# Side-chain substitutions in a minibinder against dipicolinic acid synthetase

The target was the B subunit of dipicolinic acid synthetase from Sulfobacillus.

Target sequence: MGRLSDVRIGVAMAASHCNLGRAVATMKELVDEGALVTPVISSSILSVATRFGTPDYWRDQITTIANGEVLQSIPDVEPSGPQHWFDVVLVMPCTGNTLAKLANAINDSPVTMAVKAQLRNGRPVVLAITSNDLLGMNAMNLGRLLVARNIYFVPFGQDDPINKPRSLDAHLELTVDTIQAALRGEQLQPILVPWHER

Starting minibinder sequence: SDFFDFEDDDDMTPEDVREEGEEILRKLLREYDAGIIPRSTLLINLSIQREFFLRLAQATGGDPDFVAMYEETQEAERYARR

Structure prediction before any mutation:
């Protein structure tokens, strides 16, 4: 049995298109560890695929990994809180825009609604952050979420400190470990993990 | 770019998409070379990115940035399989 056997995970993806590959790869890992994955997507995750003519393929890939159920609207997601659909909600990737919305209670998408519903019912949310401005304009939004109850972070660090000094990126290889800790009410430590030089 | 600018969701060019793909490829190879992720994890990620850019290249009739990223990802797959 895998490390996440029968753990119900809502995977909320408000991604740039290129992080879609990383998100899909991580969802496959969660399923391989025995998790019951329900993707929650916003229209922006498929915007590049839609503009350039590939949306059906990627929607089909996400559906296949999730064994058929994908949540794509606020009404689809709202019952997840009170009906206790998820043991944990993973936001992967959690972009700077998504992080800002979460920090400021802006719930205008299926992704942000999934987080709101989960937290309102006292259950864990895990954030896998990626953004070029988390040590810039988004720093205070990051600070607000770092002290929030029931919010846990996949450990992160400066991914390109010379060329992108304000950028932080999560170490997605630590996602399963982070979820296991979050299910115990614990933040996986160390939360700051350097990215390797060359 | 400006913190309040939402253009990365709606206005990305094929060059912008390629640049993000190159960044992700670079991060994956760095983690693999450092022993942080196993070959199997690297290969899964590379196959997904290769397929993503292959389909974009096909749908656009061979946009050069999508073709280039597809080829770069294939090269990384060959490196990983050595």

All structures and effects on binding were computed rather than measured.

## 1. G21I

The binder carrying G21I was predicted to underperform the starting design by a wide margin. Binder G21, in helix 1, had no steady target contact, and the isoleucine variant could not be placed reliably. A branched side chain may not have fitted where glycine did, but the contacts did not establish this.

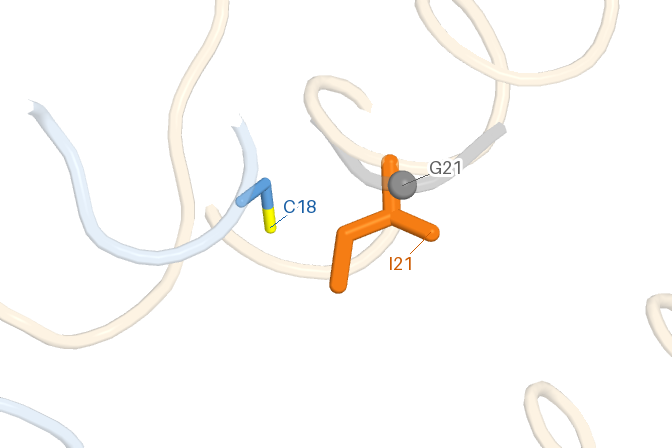
G21I laid onto the earlier pose near target C18, with the old side chain gray, the new one orange and target residues blue. Throughout, dashed lines are the polar contacts of just the one model drawn; the text goes by what most predictions agree on, which may be fewer bonds.

## 2. I48L

Variant I48L was modelled as roughly equivalent to the starting design, which remained the current lead. In helix 2, binder I48 rested against target G21, V24 and W58; leucine kept these partners and added A25. This largely nonpolar patch appeared to accept either isomer.

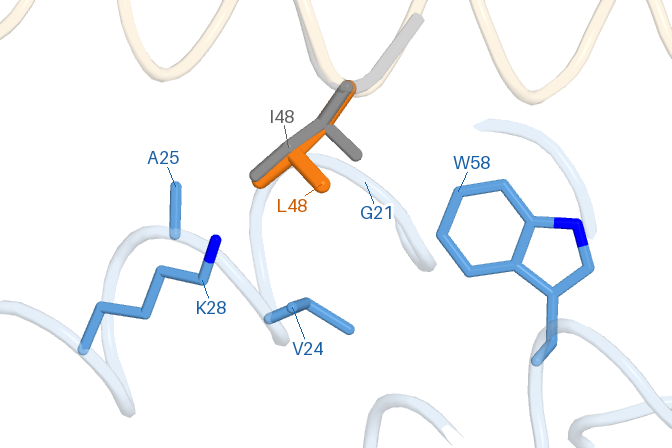
I48L beside target G21, V24, A25, K28 and W58.

## 3. I48V and F52M

The I48V/F52M variant was expected to bind more tightly than the current lead, and replaced it. Binder V48 retained target G21, V24 and W58 and added A25 and K28, while M52, also in helix 2, kept the phenylalanine's partners, target H17 and W58. The pose shifted, bringing binder T41 into a hydrogen bond with target E29 and binder N45 against target A25. Less bulk may have let the helix settle more favorably, although neither substitution could be credited alone.

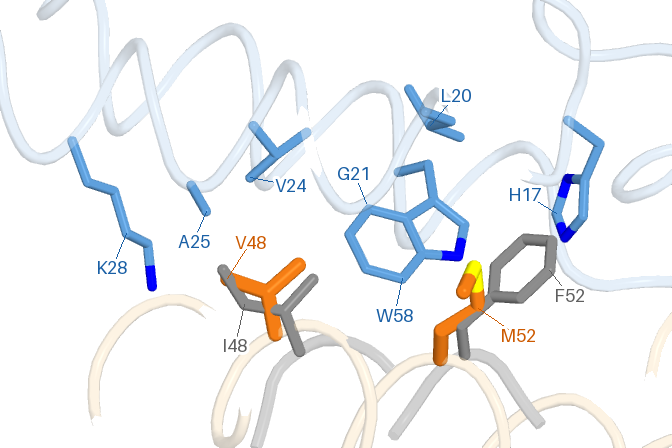
I48V and F52M among target H17, G21, V24, A25, K28 and W58.

## 4. D5V, E20M and L56K

Together, D5V, E20M and L56K were predicted to be highly detrimental to binding and were discarded. In the current lead, binder loop residue D5 touched target N97, E20 in helix 1 touched target C18, and L56 in helix 2 lay against target F52. No dependable pose emerged for the variant. A charged lysine may have suited the aromatic ring poorly, but any of the three changes could have been responsible.

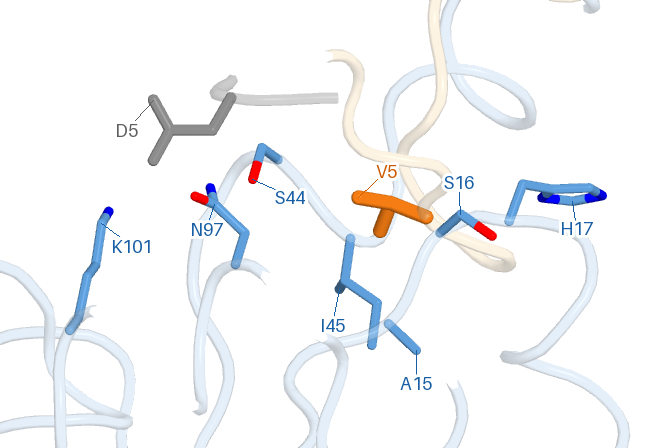
D5V laid onto the earlier pose near target S16, H17, N97 and K101.

## 5. V48A and M52F

The V48A/M52F variant showed greatly reduced predicted binding relative to the current lead. Binder V48 had covered target G21, V24, A25, K28 and W58, and M52 had met target H17 and W58; the variant's placement was uncertain. Since the starting design had accommodated phenylalanine at position 52, suspicion fell on the short alanine or on the combination.

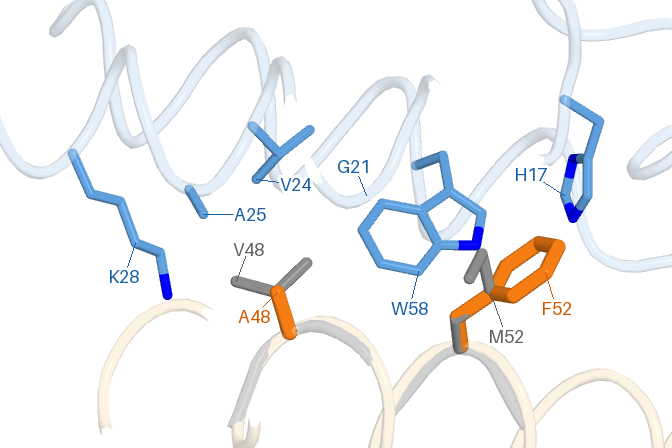
V48A and M52F laid onto the earlier pose near target H17, V24, A25 and W58.

## 6. D9T

With D9T, the binder was predicted to underperform the current lead. Binder D9, in the N-terminal loop, only grazed target R51, yet the threonine variant had no well-defined pose. Loss of a negative charge near the arginine may have mattered, although so marginal a contact explained little.

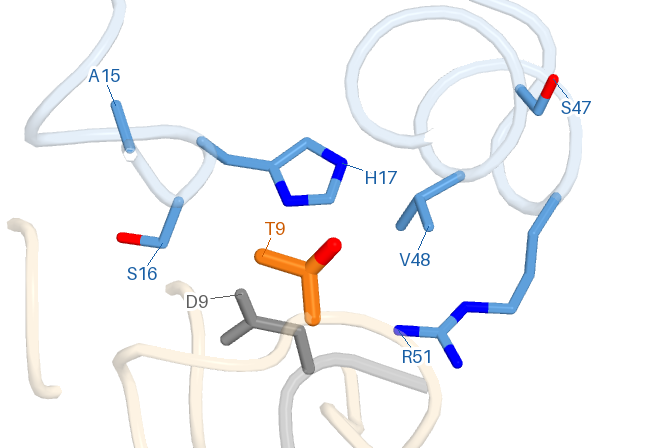
D9T near target S16, H17 and R51.

## 7. R55H

Variant R55H behaved in the calculations as an improved binder and became the current lead. In helix 2, histidine lay against target T54 and Y57, as arginine had. Elsewhere, binder E20 gained hydrogen bonds to target N19 and the C18 backbone, binder E31 gained one to target H196, and binder V48 lost contact with target W58. The compact ring may have suited the tyrosine while allowing helix 1 to make better polar contacts.

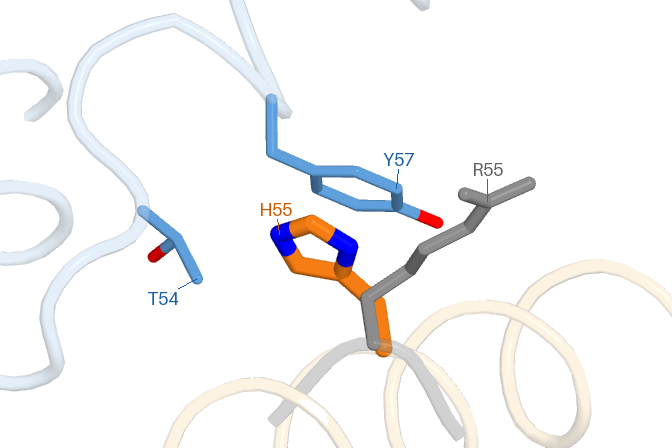
R55H against target T54 and Y57.

## 8. M52Q and H55Q

The M52Q/H55Q variant was expected to bind far less tightly than the current lead. Binder M52 had contacted target H17, C18 and W58, with a backbone hydrogen bond to Y57; glutamine kept only W58. Binder Q55 preserved the contacts with target T54 and Y57, but binder E20 lost its hydrogen bonds to target C18 and N19. A polar amide at the tightly packed position 52 was a plausible cause, though it was not tested alone.

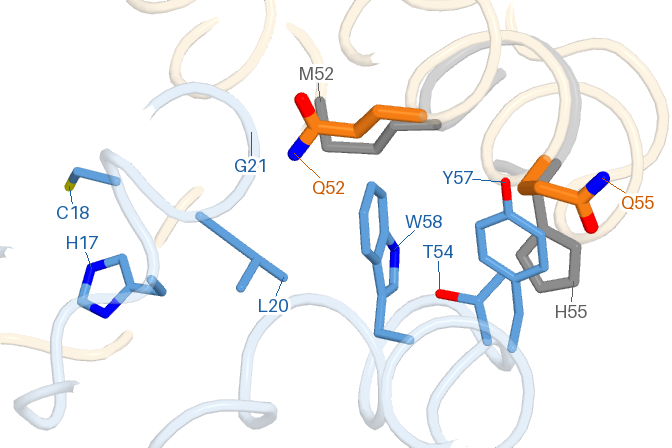
M52Q and H55Q among target H17, C18, T54, Y57 and W58.

## 9. N45V

Relative to the current lead, N45V was predicted to be strongly detrimental. In helix 2, binder N45 had rested on target A25, whereas valine met target G21 and R22 in a shifted pose. Binder D9 gained contacts with target S16 and H17, but the hydrogen bonds from binder E20 to the target C18 backbone and from binder E31 to target H196 disappeared. The new packing apparently did not compensate for the displacement.

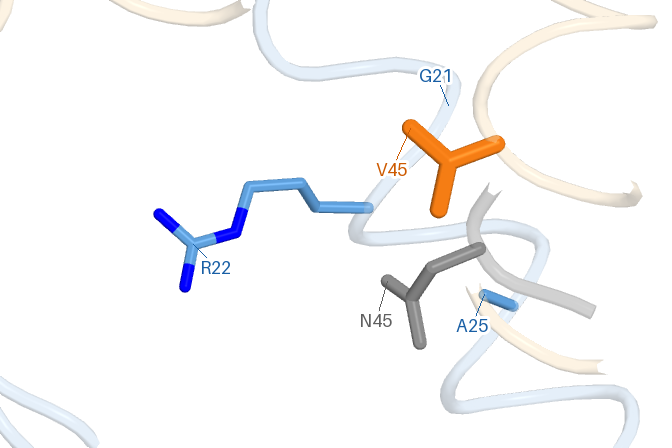
N45V beside target G21, R22 and A25.

## 10. E31Y

The E31Y variant showed much weaker computed binding than the current lead. Binder E31, in helix 1, had touched target W195 and hydrogen-bonded to H196, despite lying near the like-charged E173. Tyrosine removed that repulsion but retained only W195. The pose moved, and binder E20 lost its hydrogen bonds to target C18 and N19, suggesting that the bulky ring disturbed the seating of the helix.

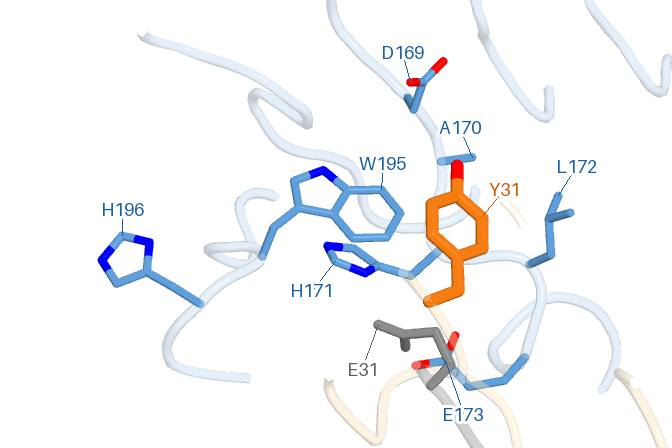
E31Y near target E173, W195 and H196.

## 11. M12W and V48A

The binder carrying M12W and V48A was predicted to fall far short of the current lead. Binder loop residue M12 had hydrogen-bonded through its backbone to target R51, and binder V48 had covered target G21, V24, A25 and K28. The variant could not be positioned with confidence. This second poor result with V48A suggested that alanine was too small, although the tryptophan could also have contributed.

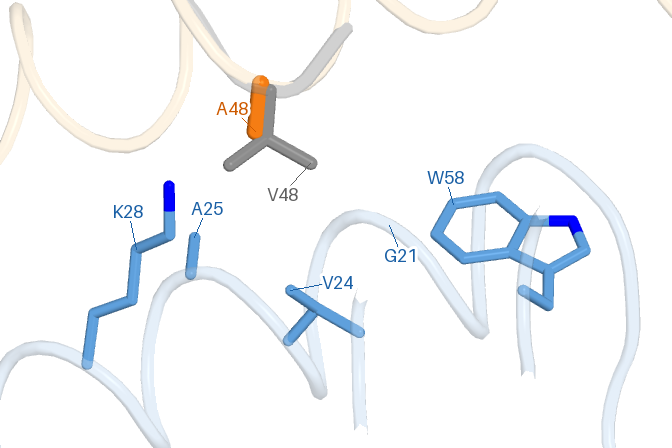
V48A laid onto the earlier pose near target G21, V24, A25 and K28.

## 12. I36R

Variant I36R was modelled as an improved binder and was carried forward. In the loop after helix 1, binder I36 had leaned on target H196, whereas arginine only brushed target E173, W195 and E197. Binder I24 gained contact with target N19, and binder E31 lost its hydrogen bond to target H196. A positive charge near two glutamates may have helped, although these light contacts left the reason uncertain.

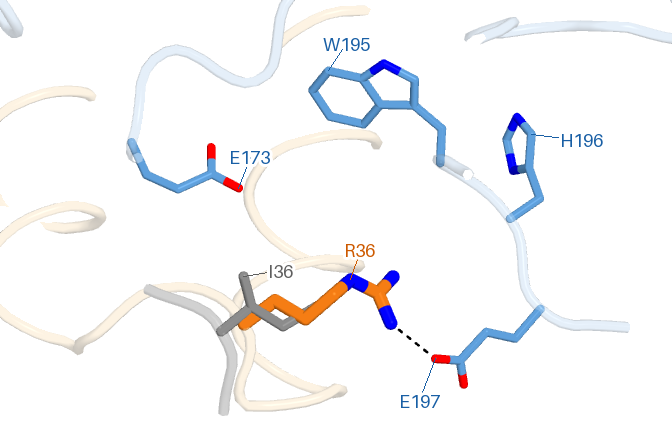
I36R near target E173, W195, H196 and E197.

## 13. M52L

The M52L variant was expected to bind less tightly than the current lead. Leucine kept methionine's contacts with target H17, C18 and W58, and binder E20 even gained a hydrogen bond to target S16. The contacts therefore did not explain the decline; the flexible, unbranched methionine may simply have fitted better.

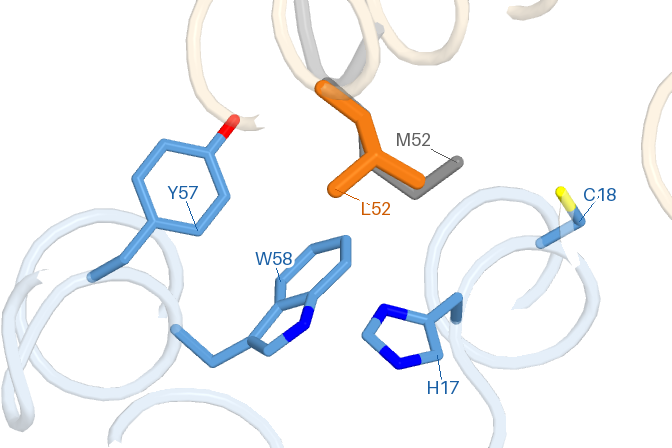
M52L among target H17, C18, Y57 and W58.

## 14. D8M

D8M was predicted to be severely detrimental relative to the current lead. Binder loop residue D8 had scarcely reached target N97, while methionine settled against target S16. The pose shifted, and binder E20 and I24 both lost their interactions with target N19. The new loop contact may have drawn helix 1 out of position.

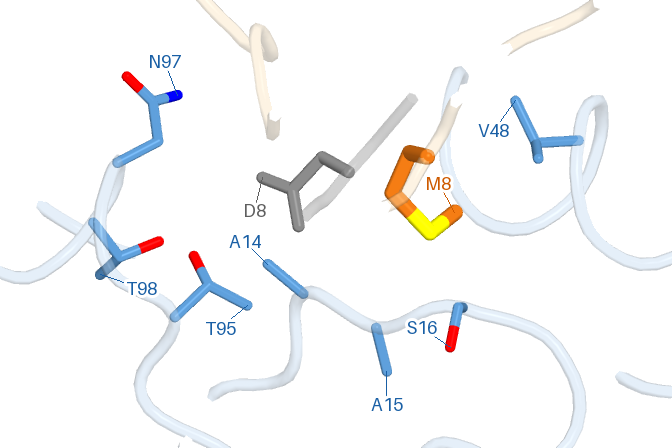
D8M near target A15, S16, T95 and N97.

## 15. F4D, D10E and E23D

The F4D/D10E/E23D variant showed improved predicted binding and became the current lead. In the binder's N-terminal loop, F4 had touched target M137; aspartate instead formed a salt bridge with target K101, albeit near the acidic D108. Binder E10 preserved the backbone hydrogen bond to target R51. In helix 1, the shorter D23 kept the salt bridge to target K164 without the glutamate's proximity to target D159 and D160. Better charge matching was a reasonable explanation, but no substitution was isolated.

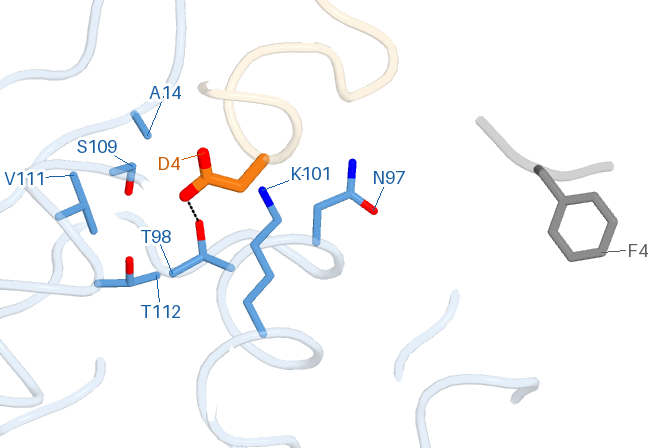
F4D, with the old binder laid onto the new pose, near target N97, T98, K101 and S109.

## 16. T41N, N45D and V48F

With T41N, N45D and V48F, all in helix 2, the binder was predicted to perform far below the current lead. Binder N41 lost threonine's hydrogen bond to target E29, and D45 hardly reached the asparagine's former partner, target A25. Binder F48 kept target V24, A25 and K28 but exchanged G21 for I65 as the pose shifted. Excess bulk, lost polar contacts or both may have unseated the helix.

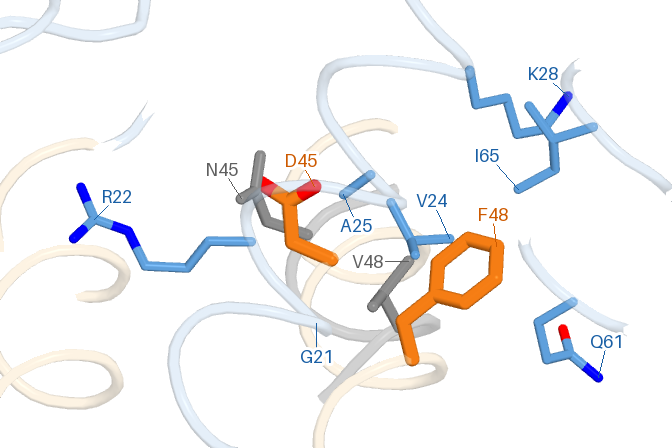
V48F and N45D near target G21, V24, A25, K28 and I65.

## The final design and the target's preferences

The best design was variant 15, which had accumulated F4D, D10E, E23D, I36R, I48V, F52M and R55H. Its interface was modelled with confidence, and it was predicted to bind far better than the starting design.

Final sequence: SDFDDFEDDEDMTPEDVREEGEDILRKLLREYDAGRIPRSTLLINLSVQREMFLHLAQATGGDPDFVAMYEETQEAERYARR

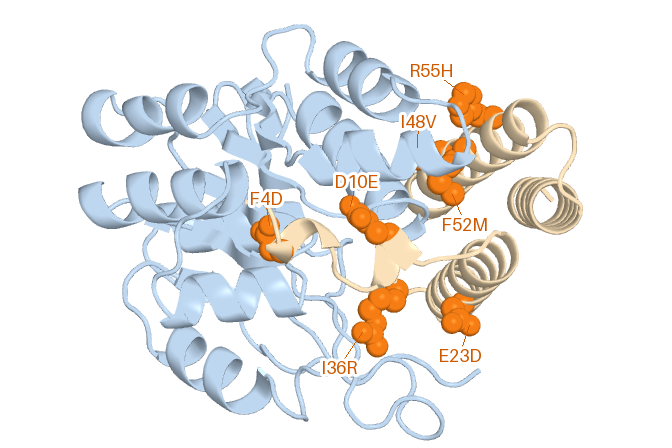
The final complex, with the target pale blue, the binder pale orange and side chains that differ from the start as orange spheres.

The predictions favored moderately sized side chains on helix 2. Binder V48 covered target G21, V24, A25 and K28, while binder M52 met target H17, C18 and W58 and was preferred to leucine. Histidine at 55 was preferred to arginine against target T54 and Y57, and the small polar T41 and N45 engaged target E29 and A25. Binder P14, V17, L56, T60 and F66 gave target F52 a mostly nonpolar surround.

Elsewhere, the predictions favored hydrogen bonding and complementary charge: binder E20 with target C18 and N19, D23 with target K164, K27 with target D159 and D169, and E31 with target H196. They also favored an acidic N-terminal loop, with D4 beside target K101, and arginine at 36, which in the final model hydrogen-bonded to the backbone of target P194.

The predictions disfavored isoleucine at binder position 21, valine at 45, and replacement of the acids at 8, 9 and 31 by methionine, threonine and tyrosine, respectively. Alanine or phenylalanine at 48 and glutamine at 52 were also suspect, though seen only in combinations. Several of the largest predicted losses coincided with broken hydrogen bonds at binder E20, suggesting that new packing should not come at their expense.